Tuning a nanobody against a bacterial DUF4258 protein

The starting design was a nanobody that lay against a bacterial DUF4258 domain-containing protein mainly through its CDR3 loop, with help from CDR2 and the neighboring framework.

Target sequence: MKSGMSREQVRSILRNPDLSTVAVLPKSPFFGPQESLVHFLKPGTSFEEWQYTDGGTIYLVWFCGAKEEPRESWRVVTKFSYPKGVVF

Starting nanobody: QVQLVESGGGSVQAGGSLRLSCAASGKTSSIYRMGWFRQAPGKEREGVAALITSSGTTYYADSVKGRFTVSLDNAKNTVYLQMNSLKPEDTALYYCAAITKPLLGSFAREYVDYWGQGTQVTVSA

The two are predicted to dock like this:
Amino acid sequence: MKSGMSREQVRSILRNPDLSTVAVLPKSPFFGPQESLVHFLKPGTSFEEWQYTDGGTIYLVWFCGAKEEPRESWRVVTKFSYPKGVVF
Amino acid sequence: QVQLVESGGGSVQAGGSLRLSCAASGKTSSIYRMGWFRQAPGKEREGVAALITSSGTTYYADSVKGRFTVSLDNAKNTVYLQMNSLKPEDTALYYCAAITKPLLGSFAREYVDYWGQGTQVTVSA
Repeated sequence: MKSGMSREQVRSILRNPDLSTVAVLPKSPFFGPQESLVHFLKPGTSFEEWQYTDGGTIYLVWFCGAKEEPRESWRVVTKFSYPKGVVF
Repeated sequence: QVQLVESGGGSVQAGGSLRLSCAASGKTSSIYRMGWFRQAPGKEREGVAALITSSGTTYYADSVKGRFTVSLDNAKNTVYLQMNSLKPEDTALYYCAAITKPLLGSFAREYVDYWGQGTQVTVSA
């Protein structure tokens, strides 16, 4: 699973996400796996997060696009994974 | 729709312990994450500890890891913050917070939908 993939490509490789949501990258200090996004997105940028749990590992896939693009056309920006029980 | 009521604040000497409680009422099934923020005089409100209500996964600010523990009693819809090895730097007004957005891990002030009134914690040297 790579940067630039479409939603359908990700579903084809994995499955429908267990959870999905849209959020805005915070401007204030925060903690959590979304810290990885600060290398790719400016604070205040919208993104979509897909979550998967598999074999004791949690996988996150983040989508973003240009502000003119419909959300359906957003592409993978990056991903992150970690074992359950990790404390951030 | 959701009300949060904190309790358990107080004054202790450095090295001491306190346990904060936050009882949630109302439409509590909508809560995805609960946790604690704090605000020291002259500083911005900052995240301290949080958990995801469905899984119990916990998150901590680096400054409190190993000293603070957040936990949930699902039967009472109550989140706790056990604060051990307290330092004067932990002195702050502590706020309970609830987030309904199902993002994993991000505990940011901007995402908070419901705040409690705050409970004061004072740690003397």

Residues are numbered sequentially along each chain, without an antibody numbering scheme. Every structure and binding outcome here came from computation rather than experiment.

The nanobody's Leu103 and Leu104 rested on the target's strands, while its residues 106 to 111 followed the target stretch from Ala23 to Gln34. Nanobody Tyr59 and Tyr60 met the target's tail at Val87 and Phe88. Each mutant was built on the best design so far, called the template, and compared with it. All changes were in the nanobody.

The first mutant carried p.Ser106Ile, replacing a serine that hydrogen-bonded to and packed against target Gln34. Predicted binding rose sharply, and this became the template. Ile106 lay against target Phe31 and formed a backbone hydrogen bond with it. A greasy side chain beside that ring probably suited this loop, although nanobody Leu103 lost contact with target Ala23 and Phe47.

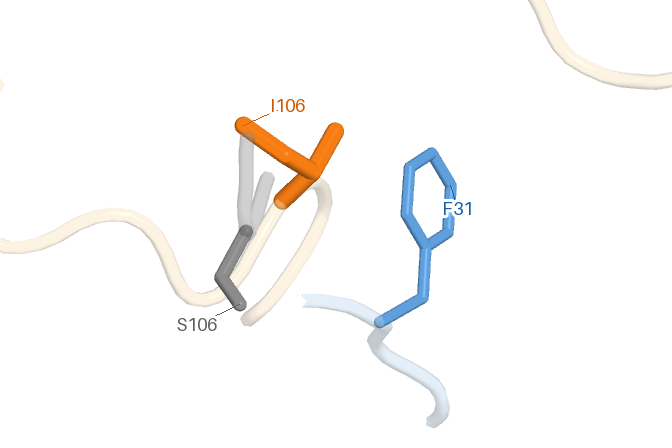
The p.Ser106Ile change beside target Phe31, with the old side chain overlaid in gray, the new one in orange and the target in blue. These views use one predicted model apiece and draw its polar contacts as dashes; the text counts only contacts that most of the models share.

The next mutant combined p.Thr58Ala, p.Leu104Ala and p.Phe107Trp. Thr58 had grazed target Val87, Leu104 had rested on target Pro33 and Phe88, and Phe107 on target Phe31. The combination produced weaker predicted binding. Ala58 made a backbone bond to target Phe88, Ala104 touched target Leu60 and bonded through its backbone to Gln34 and Glu49, and Trp107 stayed on Phe31. These contacts did not explain the decline.

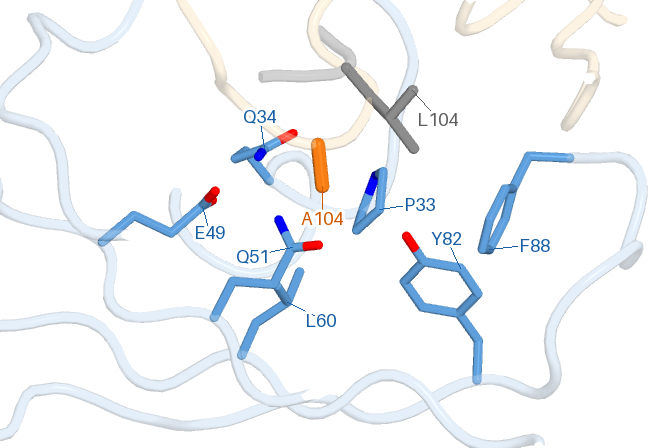
The p.Leu104Ala change among target Pro33, Gln34, Glu49, Leu60 and Phe88.

Then came p.Pro102Phe, p.Ile106Thr and p.Tyr111Asn. Pro102 had touched target Leu19, Ile106 had held target Phe31, and Tyr111 had covered target Ala23 and Pro26 while bonding to Val24's backbone. The computed verdict was a probable severe impairment, with no reliable placement on the target. Losing proline's rigidity or the nonpolar packing could each have contributed.

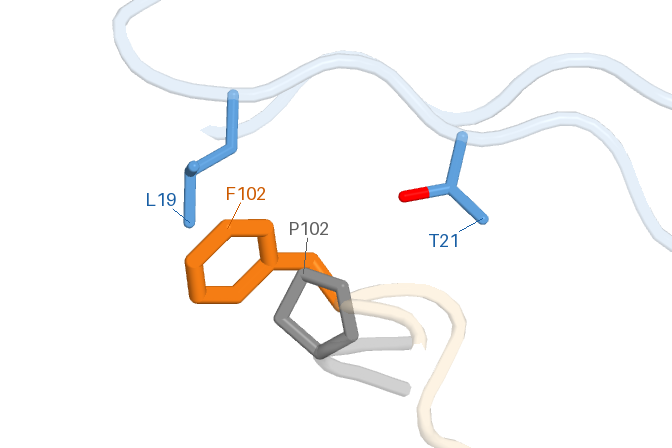
The p.Pro102Phe change near target Leu19 and Thr21, overlaid on the template's pose.

Another mutant joined p.Tyr59Arg, p.Leu104Pro and p.Ile106Val. Tyr59 had packed against target Phe31, Val87 and Phe88, Leu104 against Pro33 and Phe88, and Ile106 against Phe31. Binding dropped steeply in the model, and the pose became uncertain. A charge among those nonpolar groups, or a proline constraining CDR3, might have been responsible, but neither was tested alone.

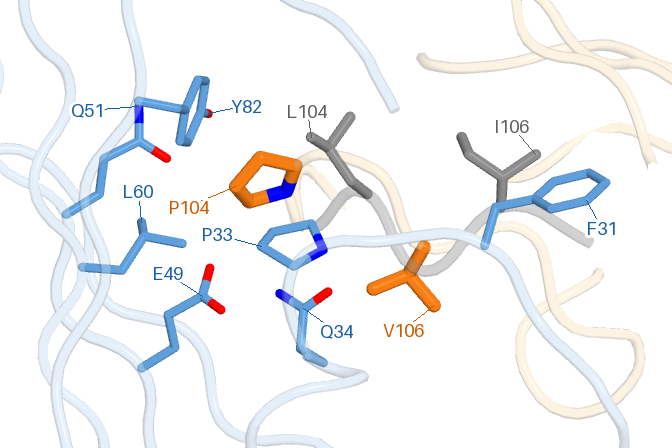
The p.Leu104Pro and p.Ile106Val changes near target Phe31, Pro33, Gln34 and Glu49.

The single change p.Gly105Tyr replaced a glycine whose backbone bonded to target Gln34. It produced much weaker predicted binding and no dependable pose. The loop, as it then stood, may have lacked the room or flexibility for a large ring.

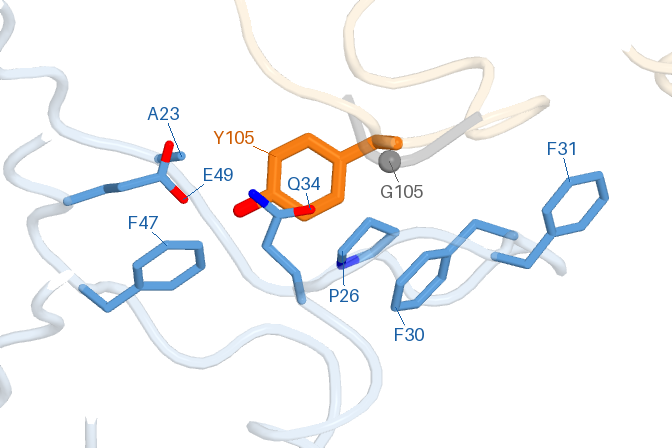
The p.Gly105Tyr change near target Phe30, Gln34, Phe47 and Glu49.

Next, p.Phe107Trp was tried by itself, enlarging the ring that lay on target Phe31. The model indicated a major impairment and could not settle the complex. Tryptophan had kept that contact when accompanied by Ala58 and Ala104, so room for its bulk probably depended on its surroundings.

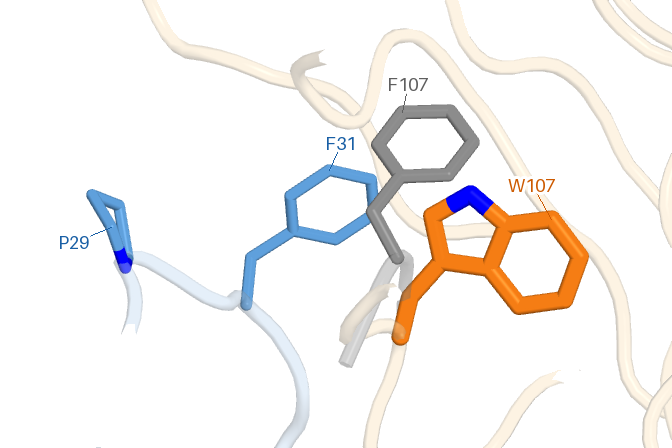
The p.Phe107Trp change beside target Pro29 and Phe31.

The changes p.Ile99Gln, p.Leu103Val and p.Arg109Ala went in together. Ile99 had no consistent target contact, Leu103 lay on target Thr21 and Glu49, and Arg109 leaned on target Ser28 and bonded to it through the backbone. Modelled binding fell heavily, leaving no trustworthy pose. Shortening both contacting side chains may have cost packing, though the effects could not be separated.

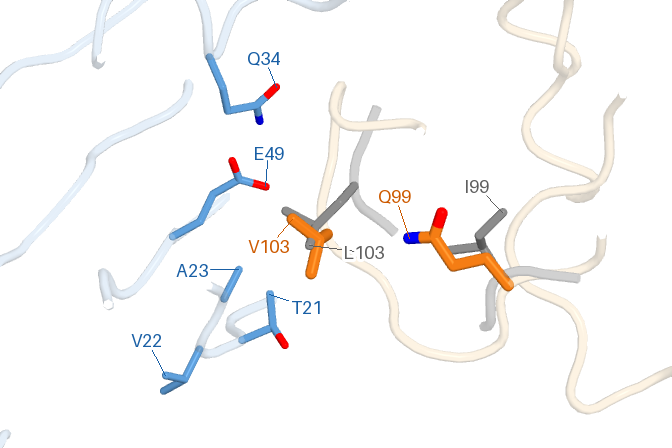
The p.Leu103Val and p.Ile99Gln changes near target Thr21, Val22, Ala23 and Glu49.

In CDR2, p.Thr57Asn replaced a threonine that only brushed target Val87. The result was far weaker predicted binding, without a convincing placement. So marginal a contact did not account for the loss.

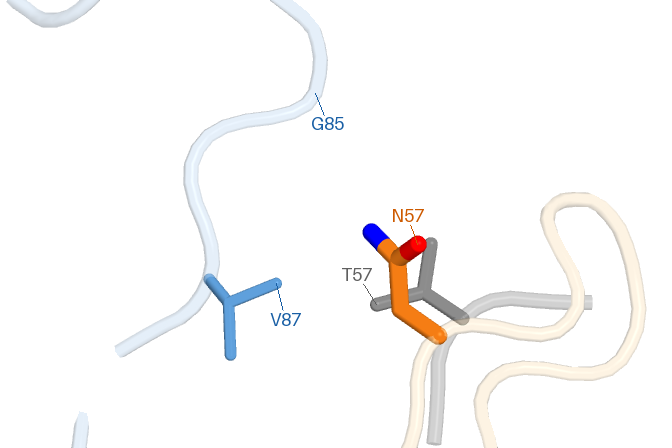
The p.Thr57Asn change near target Gly85 and Val87.

Back in CDR3, p.Leu103Gln altered the leucine resting on target Thr21 and Glu49. The prediction was a severe impairment, with the pose unresolved. A polar amide was probably a poor substitute for leucine's hydrocarbon against the strand surface.

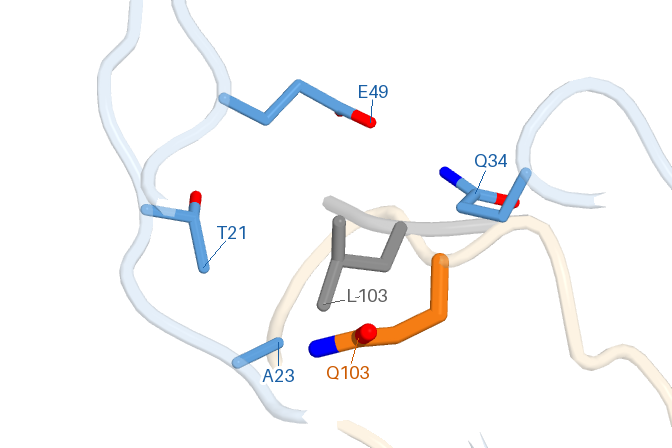
The p.Leu103Gln change near target Thr21, Ala23 and Glu49, overlaid on the template's pose.

The same leucine was then exchanged through p.Leu103Glu. Binding dropped, according to the model, though less drastically. Glu103 kept target Thr21 but left Glu49, as might be expected of like charges. New contacts from nanobody Tyr59 and Tyr60 to target Pro33 and Phe88, respectively, did not compensate. Why glutamate fared better than glutamine was unclear.

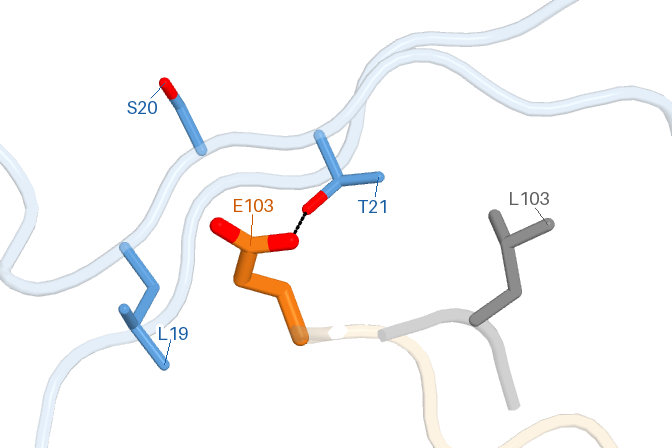
The p.Leu103Glu change near target Leu19, Ser20 and Thr21, with the old nanobody overlaid on the new pose.

With p.Arg109His, a ring replaced the arginine that packed on target Ser28 and made a backbone bond to it. This gave much weaker computed binding and no credible pose. Histidine may have fitted less well than a long, flexible chain, but the modest original contact left the reason uncertain.

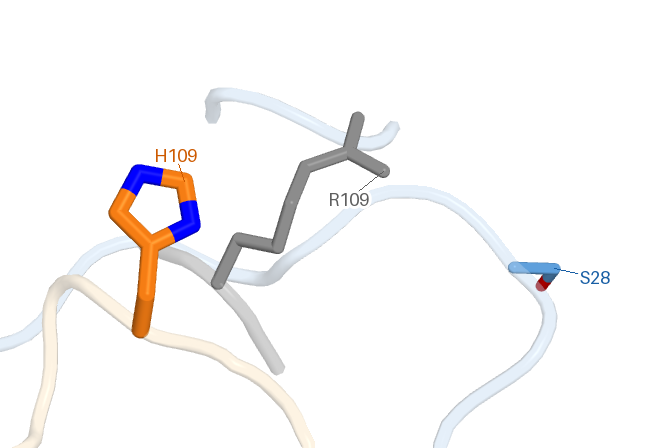
The p.Arg109His change beside target Ser28.

The next mutant rewrote consecutive positions with p.Leu104Ala, p.Gly105Tyr and p.Ile106Gly. The old residues had engaged target Pro33 and Phe88, Gln34, and Phe31, respectively. The model indicated an improvement, and this became the template. Tyr105 nestled among target Leu25, Phe30, Gln34, Leu37, Phe47 and Trp62, a largely hydrophobic pocket well suited to an aromatic ring. Ala104 touched target Leu60, both residues made backbone bonds to target Glu49, and Gly106 merely skimmed the surface. Since tyrosine alone had fared badly, smaller neighbors probably let it reach the pocket. Elsewhere, nanobody Tyr32 gained a bond to target Gln51, and Thr57 reached target Tyr82.

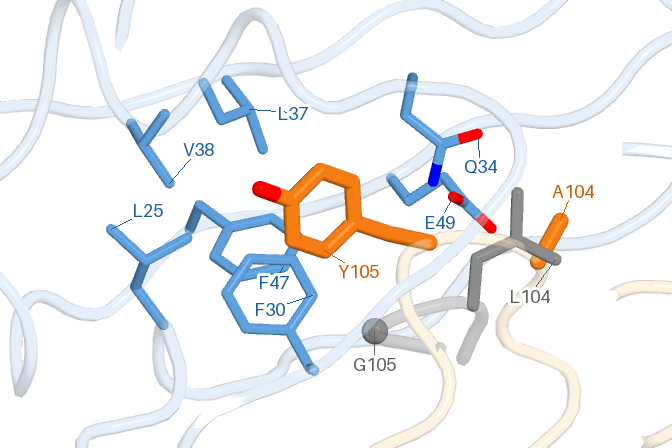
The p.Gly105Tyr and p.Leu104Ala changes among target Leu25, Phe30, Leu37, Phe47 and Glu49, with the old nanobody overlaid on the new pose.

The change p.Tyr105Gly then took the ring out of that pocket while keeping its small neighbors. Predicted binding fell sharply. Gly105 only grazed target Pro33 and Gln34, and nanobody Thr57 and Thr58 lost contacts with target Tyr82 and Val86, respectively. This isolated the tyrosine's contribution and suggested that it anchored the reshaped loop.

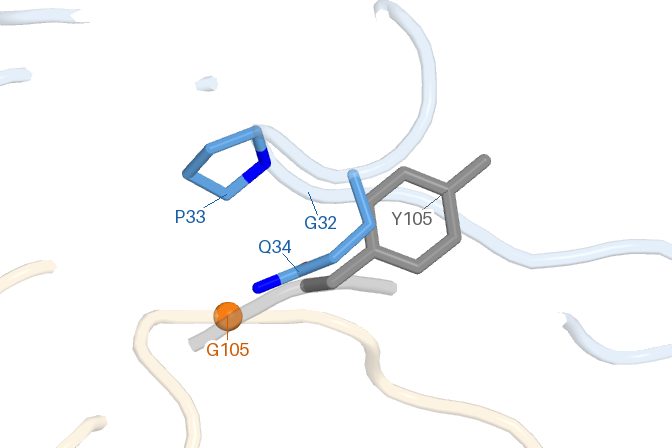
The p.Tyr105Gly change near target Gly32, Pro33 and Gln34, with the old nanobody overlaid on the new pose.

Another mutant combined p.Thr57Phe, p.Leu103Gln and p.Arg109Gln. Thr57 had packed on target Tyr82 and Phe88, Leu103 on Thr21, Ala23, Phe47 and Glu49, and Arg109 on Ser28. Together they produced far weaker modelled binding and an uncertain pose. Gln103 was a suspect, having hurt on the earlier template, but could not be singled out here.

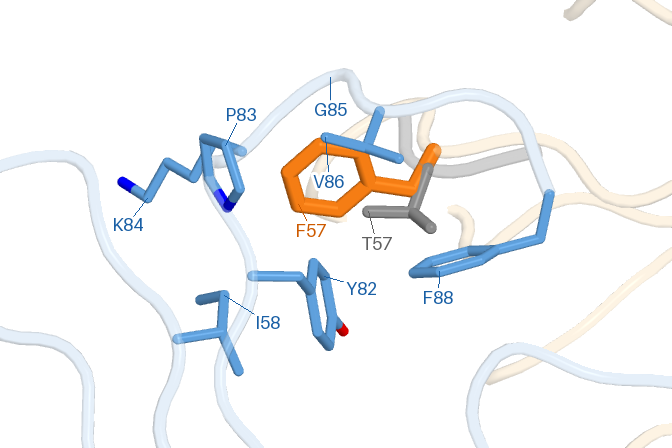
The p.Thr57Phe change near target Tyr82, Lys84 and Phe88, overlaid on the template's pose.

The change p.Thr57Asn was then revisited, with the threonine now lying against target Tyr82 and Phe88. The computed verdict was a probable improvement, and this became the template. Asn57 kept those contacts, added target Lys84 and Gly85, and hydrogen-bonded to the backbone of target Pro83 and Val86. Nanobody Ser55 also gained a backbone bond to Gly85. An amide suits exposed backbone, and the CDR3 rewrite had probably brought this position close enough to use it.

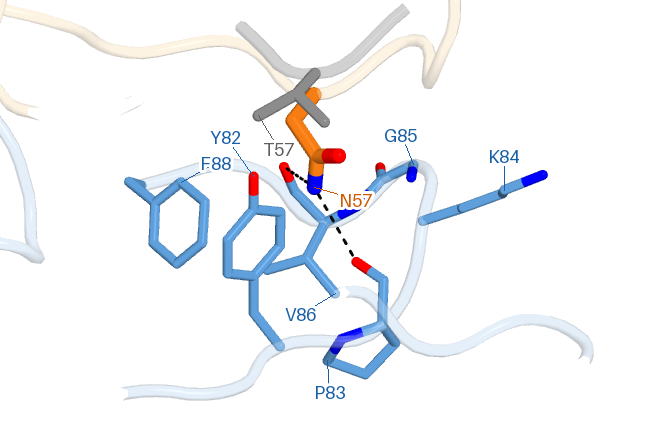
The p.Thr57Asn change among target Tyr82, Pro83, Lys84, Gly85, Val86 and Phe88.

Next door, p.Gly56Ala added a methyl group to a residue that just brushed target Gly85. Binding held about steady in the model, so the template stayed. Ala56 made the same faint contact, suggesting that the methyl had little to grip.

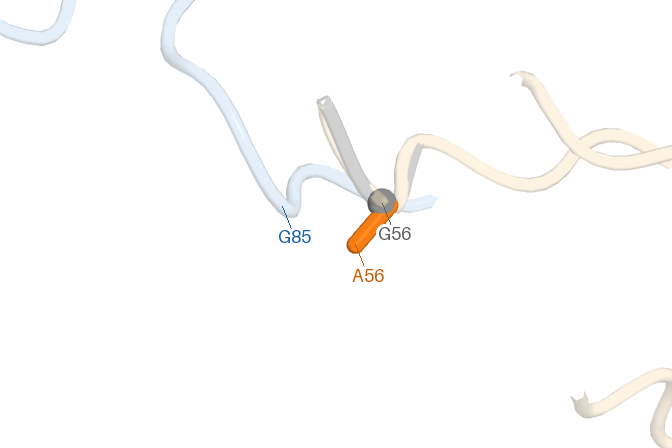
The p.Gly56Ala change beside target Gly85.

A further mutant carried p.Ser55Ile, p.Phe107Asp and p.Glu110Arg. Ser55 had bonded to target Gly85, Phe107 had packed on and bonded to target Phe31, and Glu110 had lain on target Pro26 while bonding to Lys27's backbone and to Ser28. The outcome was much weaker predicted binding, with no reliable pose. Losing the aromatic contact and reversing the charge of a hydrogen-bond acceptor were both plausible causes.

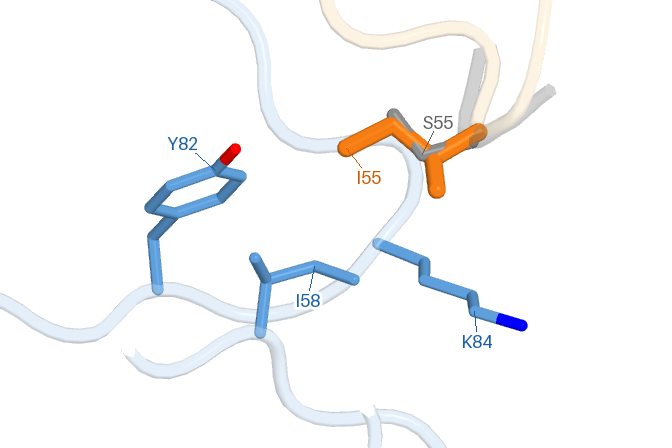
The p.Ser55Ile change near target Ile58, Tyr82 and Lys84, overlaid on the template's pose.

The best design overall carried p.Thr57Asn, p.Leu104Ala, p.Gly105Tyr and p.Ser106Gly relative to the start. It had a confidently modelled interface and far better predicted binding than the starting nanobody.

Final nanobody: QVQLVESGGGSVQAGGSLRLSCAASGKTSSIYRMGWFRQAPGKEREGVAALITSSGNTYYADSVKGRFTVSLDNAKNTVYLQMNSLKPEDTALYYCAAITKPLAYGFAREYVDYWGQGTQVTVSA

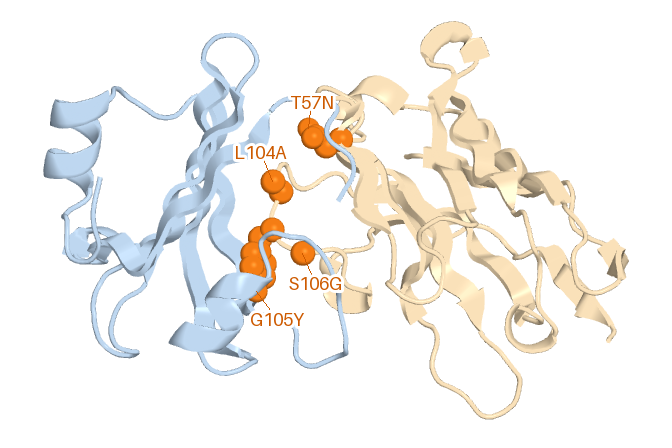
The whole final complex, with the target in pale blue, the nanobody in pale orange and side chains differing from the start as orange spheres.

The predictions favored an aromatic anchor at nanobody position 105, filling the target pocket around Leu25, Phe30, Leu37, Phe47 and Trp62, with small residues at 104 and 106. They favored a nonpolar leucine at 103 on the target's strands, phenylalanine at 107 against target Phe31 and, once CDR3 was reshaped, asparagine at 57 to bond with the backbone of the target's tail. Nanobody Tyr59 on target Phe31 and Phe88, Glu110 at target Ser28 and Tyr111 on target Pro26 completed the interface, though none was changed alone.

The models disfavored polar or acidic residues at 103, tryptophan at 107, histidine at 109 and a ring at 105 between bulky neighbors. Those preferences depended on context: both Tyr105 and Asn57 lowered predicted binding in one setting and raised it in another.